Side-chain changes in a nanobody against Ubiquitin-related modifier 1

The target was Ubiquitin-related modifier 1 from Acipenser.

Target sequence: MGMTSCEETEEEPRFCEEAPGYRAKMAAPIDLHLEFGGGAELLFGGVKDHHVKLPSQSEPWNVKQLLAWIKTNLLRERPELFIQGDTVRPGILVLINDADWELMGELDYMLEDQDNVVFISTLHGG

Starting nanobody, numbered sequentially along the chain: EVQLLESGGGLVQPGGSLRLSCAASGRTSDNFAMGWFRQAPGKGREFVATILTNYVVTYYGDSVKGRFTISRDNSKNTAYLQMNSLRAEDTAVYYCAAAEISGGYGVTEEEYDYWGQGTQVTVSS

The predicted pose of the binder on its target:
């Protein structure tokens, strides 16, 4: 019957893929404040406060990716004292915006611009 | 080599703002860190701020964090120090410094190879 090609094409052109947010293809860069304390700063040359702009990437940043980035870009000494596997070494407390990261989703927490992430070693003083 | 030209110093009232500039010329690379140090009369040189390779990491001295912001313009090879909420204790000669830093954080003066001649900042009522 004569409507082999329905006119659904004209009524719904707006939901075609030519309307994807092409200028939002990458997640925006995010600025973070990283703070190390309780002796953890010794692994970072004694520098407690690090202001970091994470580069844009196709997926949003989460804490697992942040830890990998820290290991590669900031950590200069004894990585085994800070990172074990894909997570922080036992005895490192992690706070995200003053909340224990266990309440925020830990490694899966999606970082937001201007987040404050604190790493505190509970080991004896250094 | 690398030459650093500072500008923007001057006299300002407490609570005011200044913006220092440091233009780098010569052979530089994207791996150069640029930083600011200051020296008040009778005191040693104090770390103020640094912006590391690729402009993705910055550090600030405790006495200026929250008030000062370092940035860099890639097209002009120029670092800027925006100083807000100035206080009398910020009075000093401010020095721009630069180096290719490997394995460090750019927070000590020993890490820097090139230095400007300094620009005076005076905060007085």
């Amino acid at each position: 019957m004569g409507m082999t090609s329905c006119e659904e094409t004209e009524e719904e052109p707006r939901f075609c893929e030519e309307a994807p947010g092409y200028r939002a293809k990458m997640a925006a860069p995010i600025d973070l404040h990283l703070e190390f304390g309780g002796g953890a700063e010794l692994l970072f040359g004694g520098v407690k406060d690090h202001h970091v702009k994470l580069p844009s990437q196709s997926e949003p940043w989460n804490v697992k990716q942040l830890l990998a980035w820290i290991k590669t870009n900031l950590l200069r000494e004894r990585p085994e004292l800070f990172i074990q596997g894909d997570t922080v070494r036992p005895g490192i407390l992690v706070l995200i915006n003053d909340a224990d990261w266990e309440l925020m989703g830990e490694l899966d927490y999606m970082l937001e611009d201007q987040d404050n992430v604190v790493f505190i070693s509970t080991l004896h003083g250094g | 080599e690398v030459q650093l030209l500072e500008s923007g110093g001057g006299l300002v009232q407490p609570g005011g703002s200044l913006r220092l500039s440091c233009a780098a010329s010569g052979r530089t690379s994207d791996n150069f860190a640029m930083g600011w140090f200051r020296q008040a009369p009778g005191k040693g040189r104090e770390f103020v701020a640094t912006i590391l390779t690729n402009y993705v990491v910055t550090y600030y001295g405790d006495s200026v964090k929250g008030r000062f912001t370092i940035s860099r313009d890639n097209s002009k090879n120029t670092a800027y120090l925006q100083m807000n909420s100035l206080r009398a204790e910020d009075t000093a000669v401010y020095y721009c410094a630069a180096a290719e830093i490997s394995g460090g954080y750019g927070v000590t003066e020993e890490e820097y190879d090139y230095w400007g001649q300094g620009t005076q900042v005076t905060v007085s009522s």

However plausible they seem, all structures and binding effects described here were computed, not measured.

The first variant combined Y59V in the binder's CDR2 with Y105S in CDR3. Y59 lay against target V47 and H50 and hydrogen-bonded to H50. Y105 covered target F44, G45, V47, H50 and R76 and hydrogen-bonded to the L74 backbone. The swaps appeared highly detrimental to predicted binding, and the starting design remained the current lead. The variant could not be placed reliably on the target, probably because two small side chains could not cover the surface of two aromatic rings.

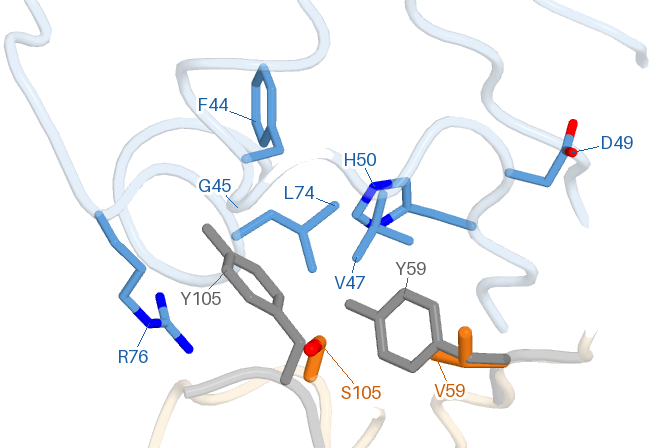
Y105S and Y59V, laid onto the earlier design's pose near target F44, V47, H50 and L74, with old side chains gray, new ones orange and target residues blue. Dashes in these pictures mark polar contacts in a single prediction; the discussion ignores those that don't recur across predictions.

T58E in CDR2 was paired with G103D in CDR3. Binder T58 made a backbone-to-backbone hydrogen bond with H51 in a target strand, while G103 only grazed the target's loop residue R76. Of the two designs, the better predicted binder was the variant, which became the current lead. E58 kept the backbone bond, and D103 still only grazed R76. A carboxylate near arginine may have been electrostatically helpful, but the contacts did not explain the gain.

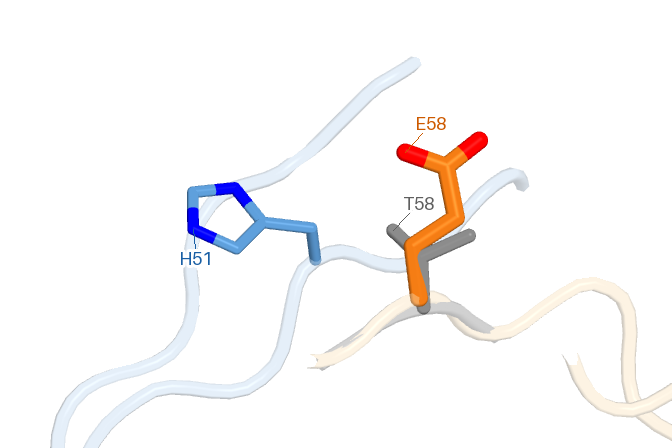
T58E beside target H51.

E58V and Y59V changed neighboring CDR2 residues, one bonded to the target's H51 backbone and the other resting on V47 and H50. The predicted consequence was greatly weakened binding, and both swaps were dropped. No dependable binding geometry emerged. Valine generally suits a strand, but at position 59 it offered neither the reach nor the hydrogen-bonding group of tyrosine, a likely source of the loss.

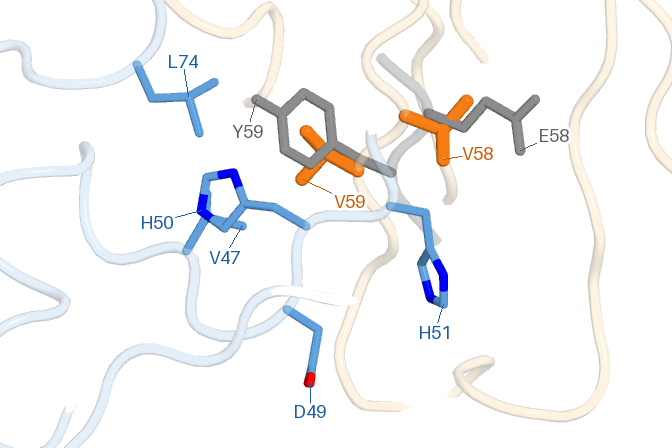
Y59V and E58V near target V47, D49, H50 and H51.

The next variant carried V57L and E58D. In the current lead, binder V57 touched target V52, and E58 held the backbone bond to H51. The pair appeared very harmful to predicted binding and was discarded. The complex was too uncertain for its contacts to be read. Leucine and aspartate both favor extended strands less than the residues they replaced, so the pairing with the target may have suffered, though neither swap could be singled out.

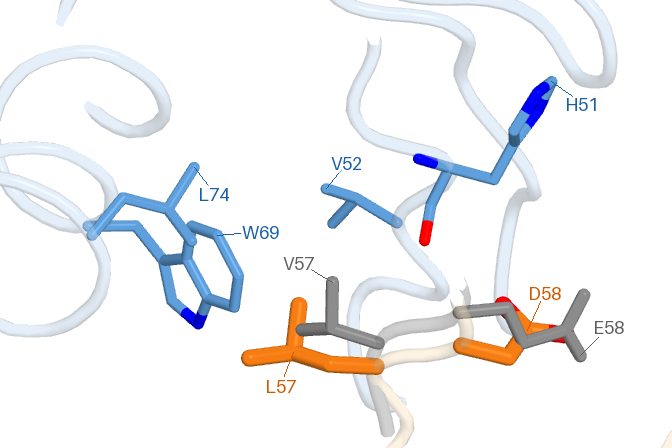
V57L and E58D near target H51, V52, W69 and L74.

Y55I and Y59S replaced two CDR2 tyrosines. Y55 leaned on target N73, and Y59 on V47 and H50. Between this variant and the current lead, the lead was predicted to bind far better and was retained. The variant had no well-defined position on the target. Serine preserved a hydroxyl at position 59, but probably held it too near the backbone to stand in for tyrosine's. The effect of Y55I could not be separated.

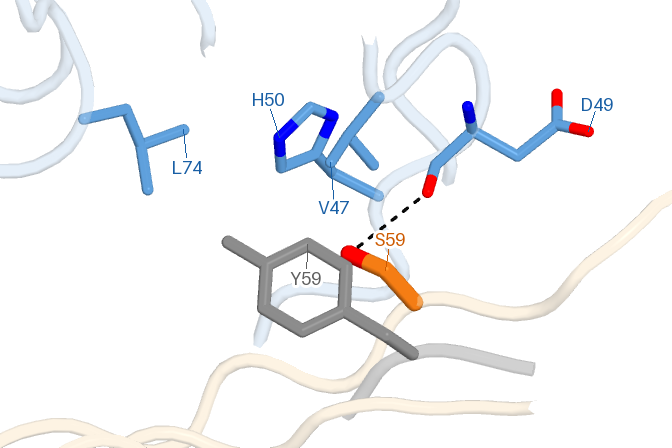
Y59S near target V47, D49, H50 and L74.

Within CDR3, D103H was combined with Y105F. D103 sat at the edge of target R76, while Y105 spread across F44, G45, V47, H50 and R76 and bonded to the L74 backbone. The computed consequence was a large loss of binding, so the lead stood. No convincing complex was obtained. Phenylalanine kept the ring but lacked the hydroxyl that presumably bonded to L74. Removing the negative charge near R76 may also have mattered.

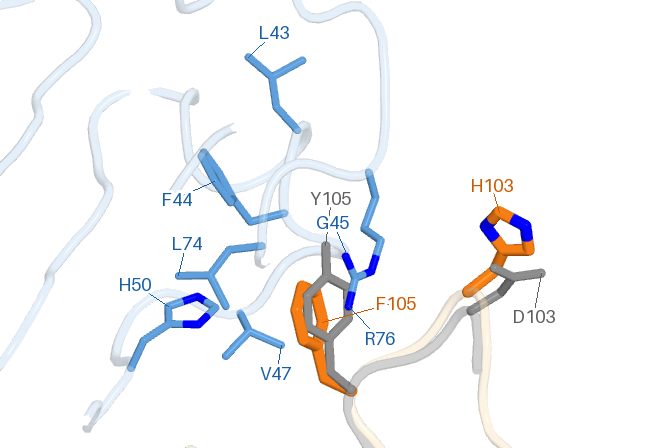
Y105F and D103H near target F44, V47, H50, L74 and R76.

Y55G and V56A were tried together in CDR2. Y55 contacted target N73, and V56 shared a backbone hydrogen bond with target K53. The swaps appeared beneficial to predicted binding, and this variant became the current lead. A56 kept the backbone bond, G55 just brushed K53, and binder V57 lost its contact with target V52. With packing lost, the contacts gave no clear account of the gain. Smaller residues may have let the loop settle more easily against the target strand.

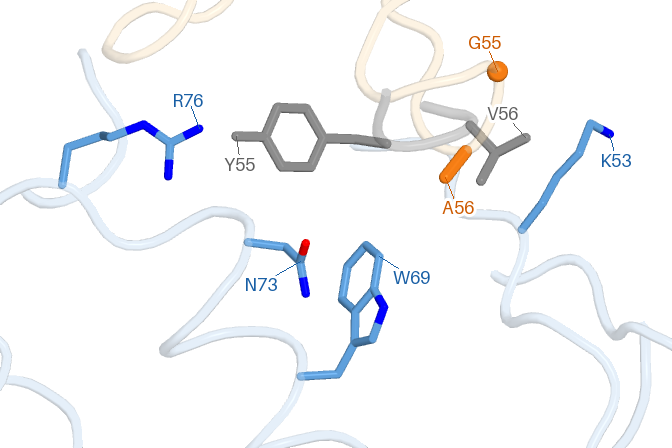
V56A and Y55G near target K53, W69 and N73.

D103F and Y105N came next. Binder D103 had only a marginal contact with R76, whereas Y105 touched target F44, G45, V47, H50, L74 and R76 and retained its hydrogen bond. Of the two designs, the current lead was by far the better predicted binder and stayed in place. The variant's placement was unreliable. Asparagine could form hydrogen bonds but was probably too short and polar for this patch, and a ring at position 103 evidently did not compensate.

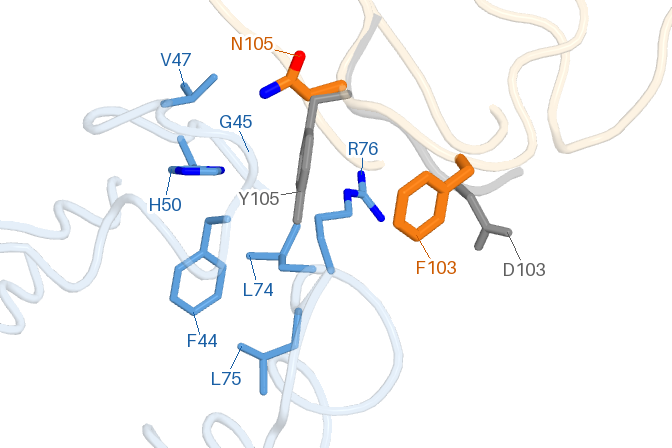
Y105N and D103F near target F44, V47, H50, L74 and R76.

E58T and Y59T put threonine at the binder position paired with target H51 and at the one facing V47 and H50. The expected consequence was much weaker binding, and neither swap was kept. No trustworthy complex resulted. Threonine at position 58 had supported the backbone bond in the starting design, so suspicion fell mainly on position 59, where a short branched side chain had again replaced the ring.

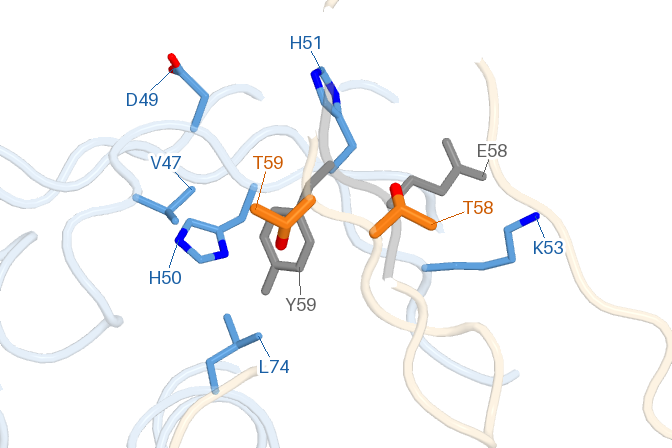
Y59T and E58T near target V47, H50, H51 and K53.

E58T was then paired with Y105L, altering the partner of target H51 and the tyrosine lying over the F44, G45 and V47 loop. This combination appeared strongly detrimental to predicted binding and was set aside. Its contacts could not be established. Leucine was hydrophobic, but had neither a flat face for the loop nor a polar group for the L74 backbone, which suggested that hydrophobicity alone was insufficient.

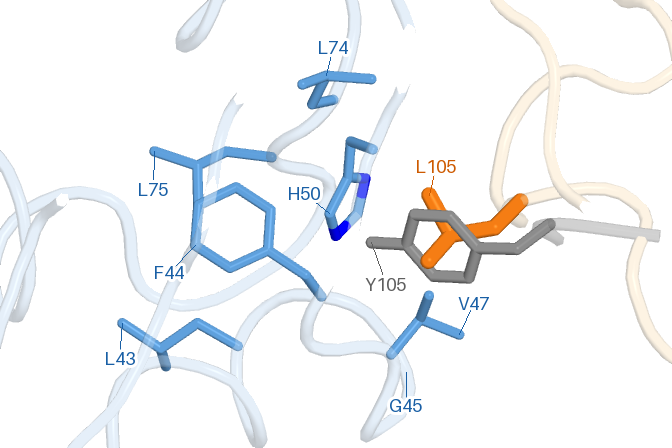
Y105L near target F44, G45, V47, H50 and L74.

Another variant joined E58D to Y105L, again changing the residues hydrogen-bonded to the target's H51 and L74 backbones. The better predicted binder, by a wide margin, was the current lead, which was kept. The variant found no definite seat on the target. Keeping a negative charge at position 58 did not rescue leucine at 105, although aspartate had also appeared in an earlier losing variant and may have carried its own cost.

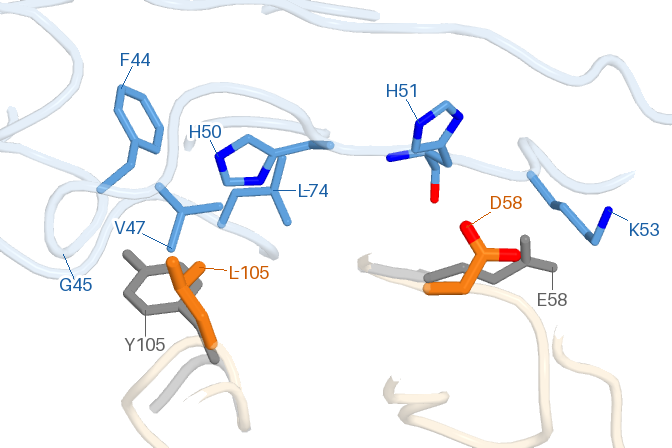
Y105L and E58D, laid onto the earlier design's pose near target F44, V47, H51 and L74.

E58S was combined with Y105W. E58 paired with the target's H51 backbone, and Y105 made its broad contact running from F44 to R76. The predicted consequence was weakened binding, a plain loss but not a large one, and the lead was unchanged. S58 preserved the backbone bond. W105 covered F44, G45, V47 and R76 and hydrogen-bonded to the F44 backbone, while the backbone of binder G104 gained a bond to R76. Contacts from position 105 to H50 and L74 disappeared. An aromatic ring with a hydrogen-bond donor thus seemed a partial substitute for tyrosine, though serine may have shared in the loss.

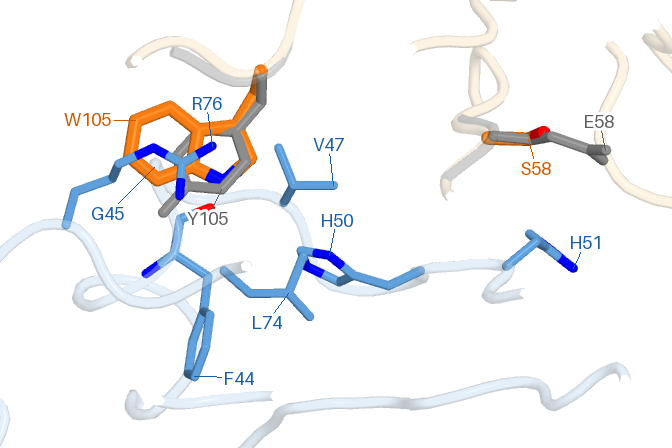
Y105W and E58S near target F44, V47, H51, L74 and R76.

G55A and A56I altered the CDR2 residues beside target K53, which G55 brushed and A56 engaged through its backbone. The swaps appeared severely detrimental to predicted binding and were not carried forward. Yet A55 still brushed K53, and I56 kept the backbone bond while adding contact with W69 in a target helix. The contacts did not explain the loss. Isoleucine may have crowded the loop, in keeping with the earlier gain when valine gave way to alanine, but G55A could not be excluded.

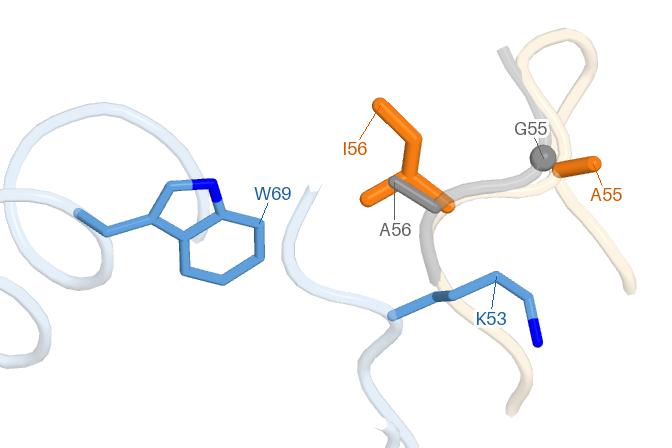
A56I and G55A near target K53 and W69.

G55D was tried with Y105F. Binder G55 lay at the fringe of target K53, and Y105 both packed against the target and bonded to its L74 backbone. Of the two designs, the current lead was expected to bind much better and held its place. The variant gave no credible binding arrangement. Phenylalanine had now fared badly alongside two different swaps, strengthening the inference that the tyrosine hydroxyl mattered.

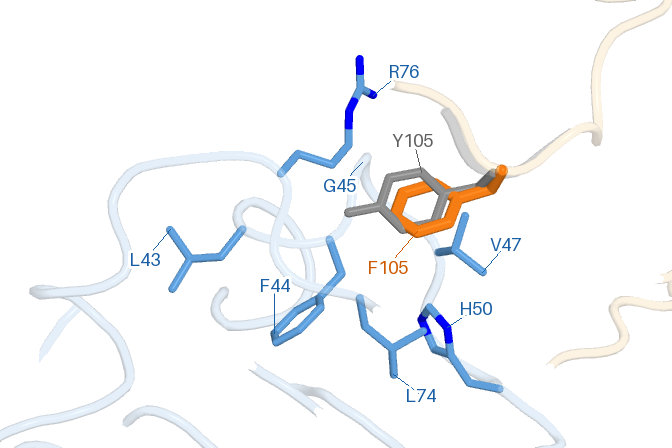
Y105F near target F44, V47, H50, L74 and R76.

G55D was also tried with E58Y. G55 made only its light contact with target K53, and E58 its backbone bond with H51. The predicted consequence was strengthened binding, and the variant became the current lead. Y58 retained the backbone bond, packed against H51 and hydrogen-bonded to target D31, while D55 remained marginal to K53. The added tyrosine contacts offered the likeliest explanation, although attraction between aspartate and lysine may have helped. That D55 was tolerated here also pointed to Y105F as the cause of the preceding loss.

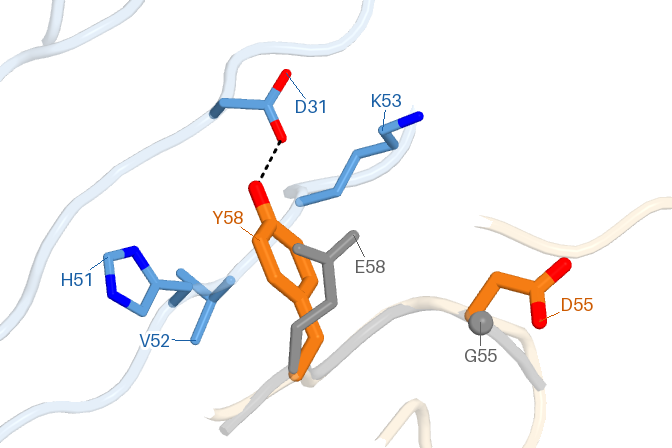
E58Y and G55D near target D31, H51, V52 and K53.

D55Y and Y59E followed. Binder D55 skimmed K53, while Y59 now touched target V47, D49 and H50, still hydrogen-bonding to H50. The pair appeared very damaging to predicted binding and was rejected. No reliable complex was modelled. Tyrosine had occupied position 55 in the starting design, so Y59E seemed the likelier cause: it removed the ring and would have put a negative charge near D49.

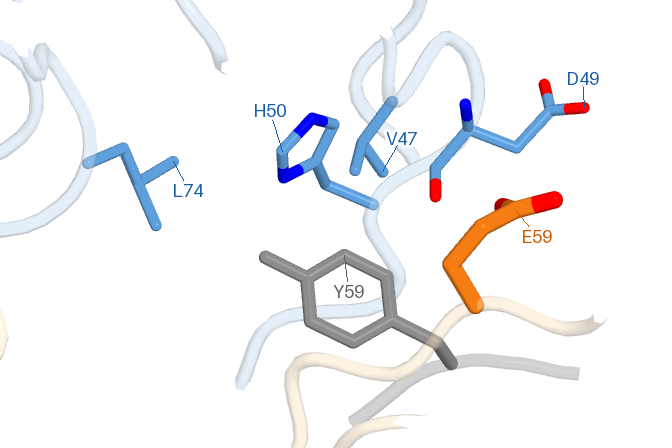
Y59E near target V47, D49, H50 and L74.

Y58T and Y105L replaced the tyrosine engaging target D31 and H51 and the one spanning F44, G45, V47, H50 and R76. The current lead was by far the better predicted binder of the two and was retained. The variant's position could not be resolved. Each swap removed a ring and a long reach for hydrogen bonding, so both probably contributed.

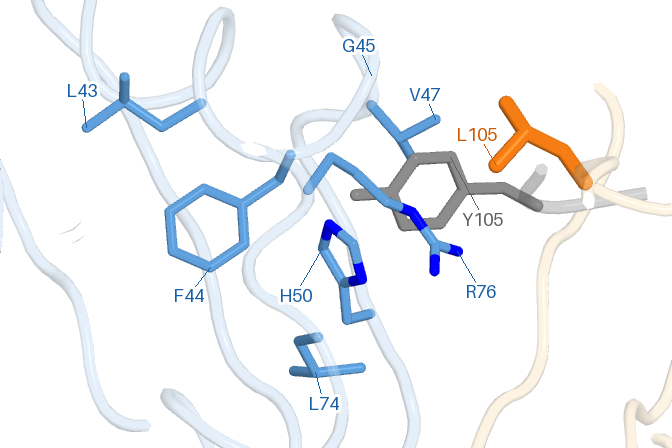
Y105L near target F44, V47, H50, L74 and R76.

The best design overall was the lead established by G55D and E58Y. It differed from the start by Y55D, V56A, T58Y and G103D and was predicted to bind far better, although its modelled interface was only moderately certain.

Final sequence: EVQLLESGGGLVQPGGSLRLSCAASGRTSDNFAMGWFRQAPGKGREFVATILTNDAVYYYGDSVKGRFTISRDNSKNTAYLQMNSLRAEDTAVYYCAAAEISDGYGVTEEEYDYWGQGTQVTVSS

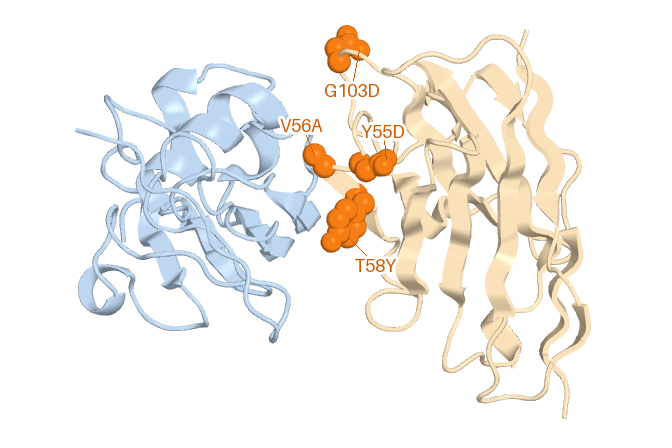
The whole final complex, with the target pale blue, the binder pale orange and side chains that differ from the start as orange spheres.

For this target, the predictions favored a CDR2 that paired through its backbone, position 56 with target K53 and position 58 with H51, flanked by aromatic side chains able to form hydrogen bonds. Tyrosine was preferred at 59, against V47, D49 and H50, and at 105, over the F44, G45 and V47 loop with a bond to the L74 backbone. Every variant that replaced either lost ground, with the tryptophan variant at 105 losing least. Position 58 accepted several side chains, but the best design used tyrosine to reach D31 and cover H51. Binder V57 on target L74, framework Y60 on H51 and a salt bridge from K65 to D49 completed the interface, while binder D62 remained near the like charge of D49, a possible liability that was never tested.

The predictions also favored a small residue at 56 and accommodated aspartate at the peripheral positions 55 and 103, near target K53 and R76. They argued against small or acidic residues at 59, loss of either the ring or the hydrogen-bond donor at 105, and added bulk at 56. Because every variant carried two swaps, these preferences remained inferences, firmest for the tyrosines at 59 and 105.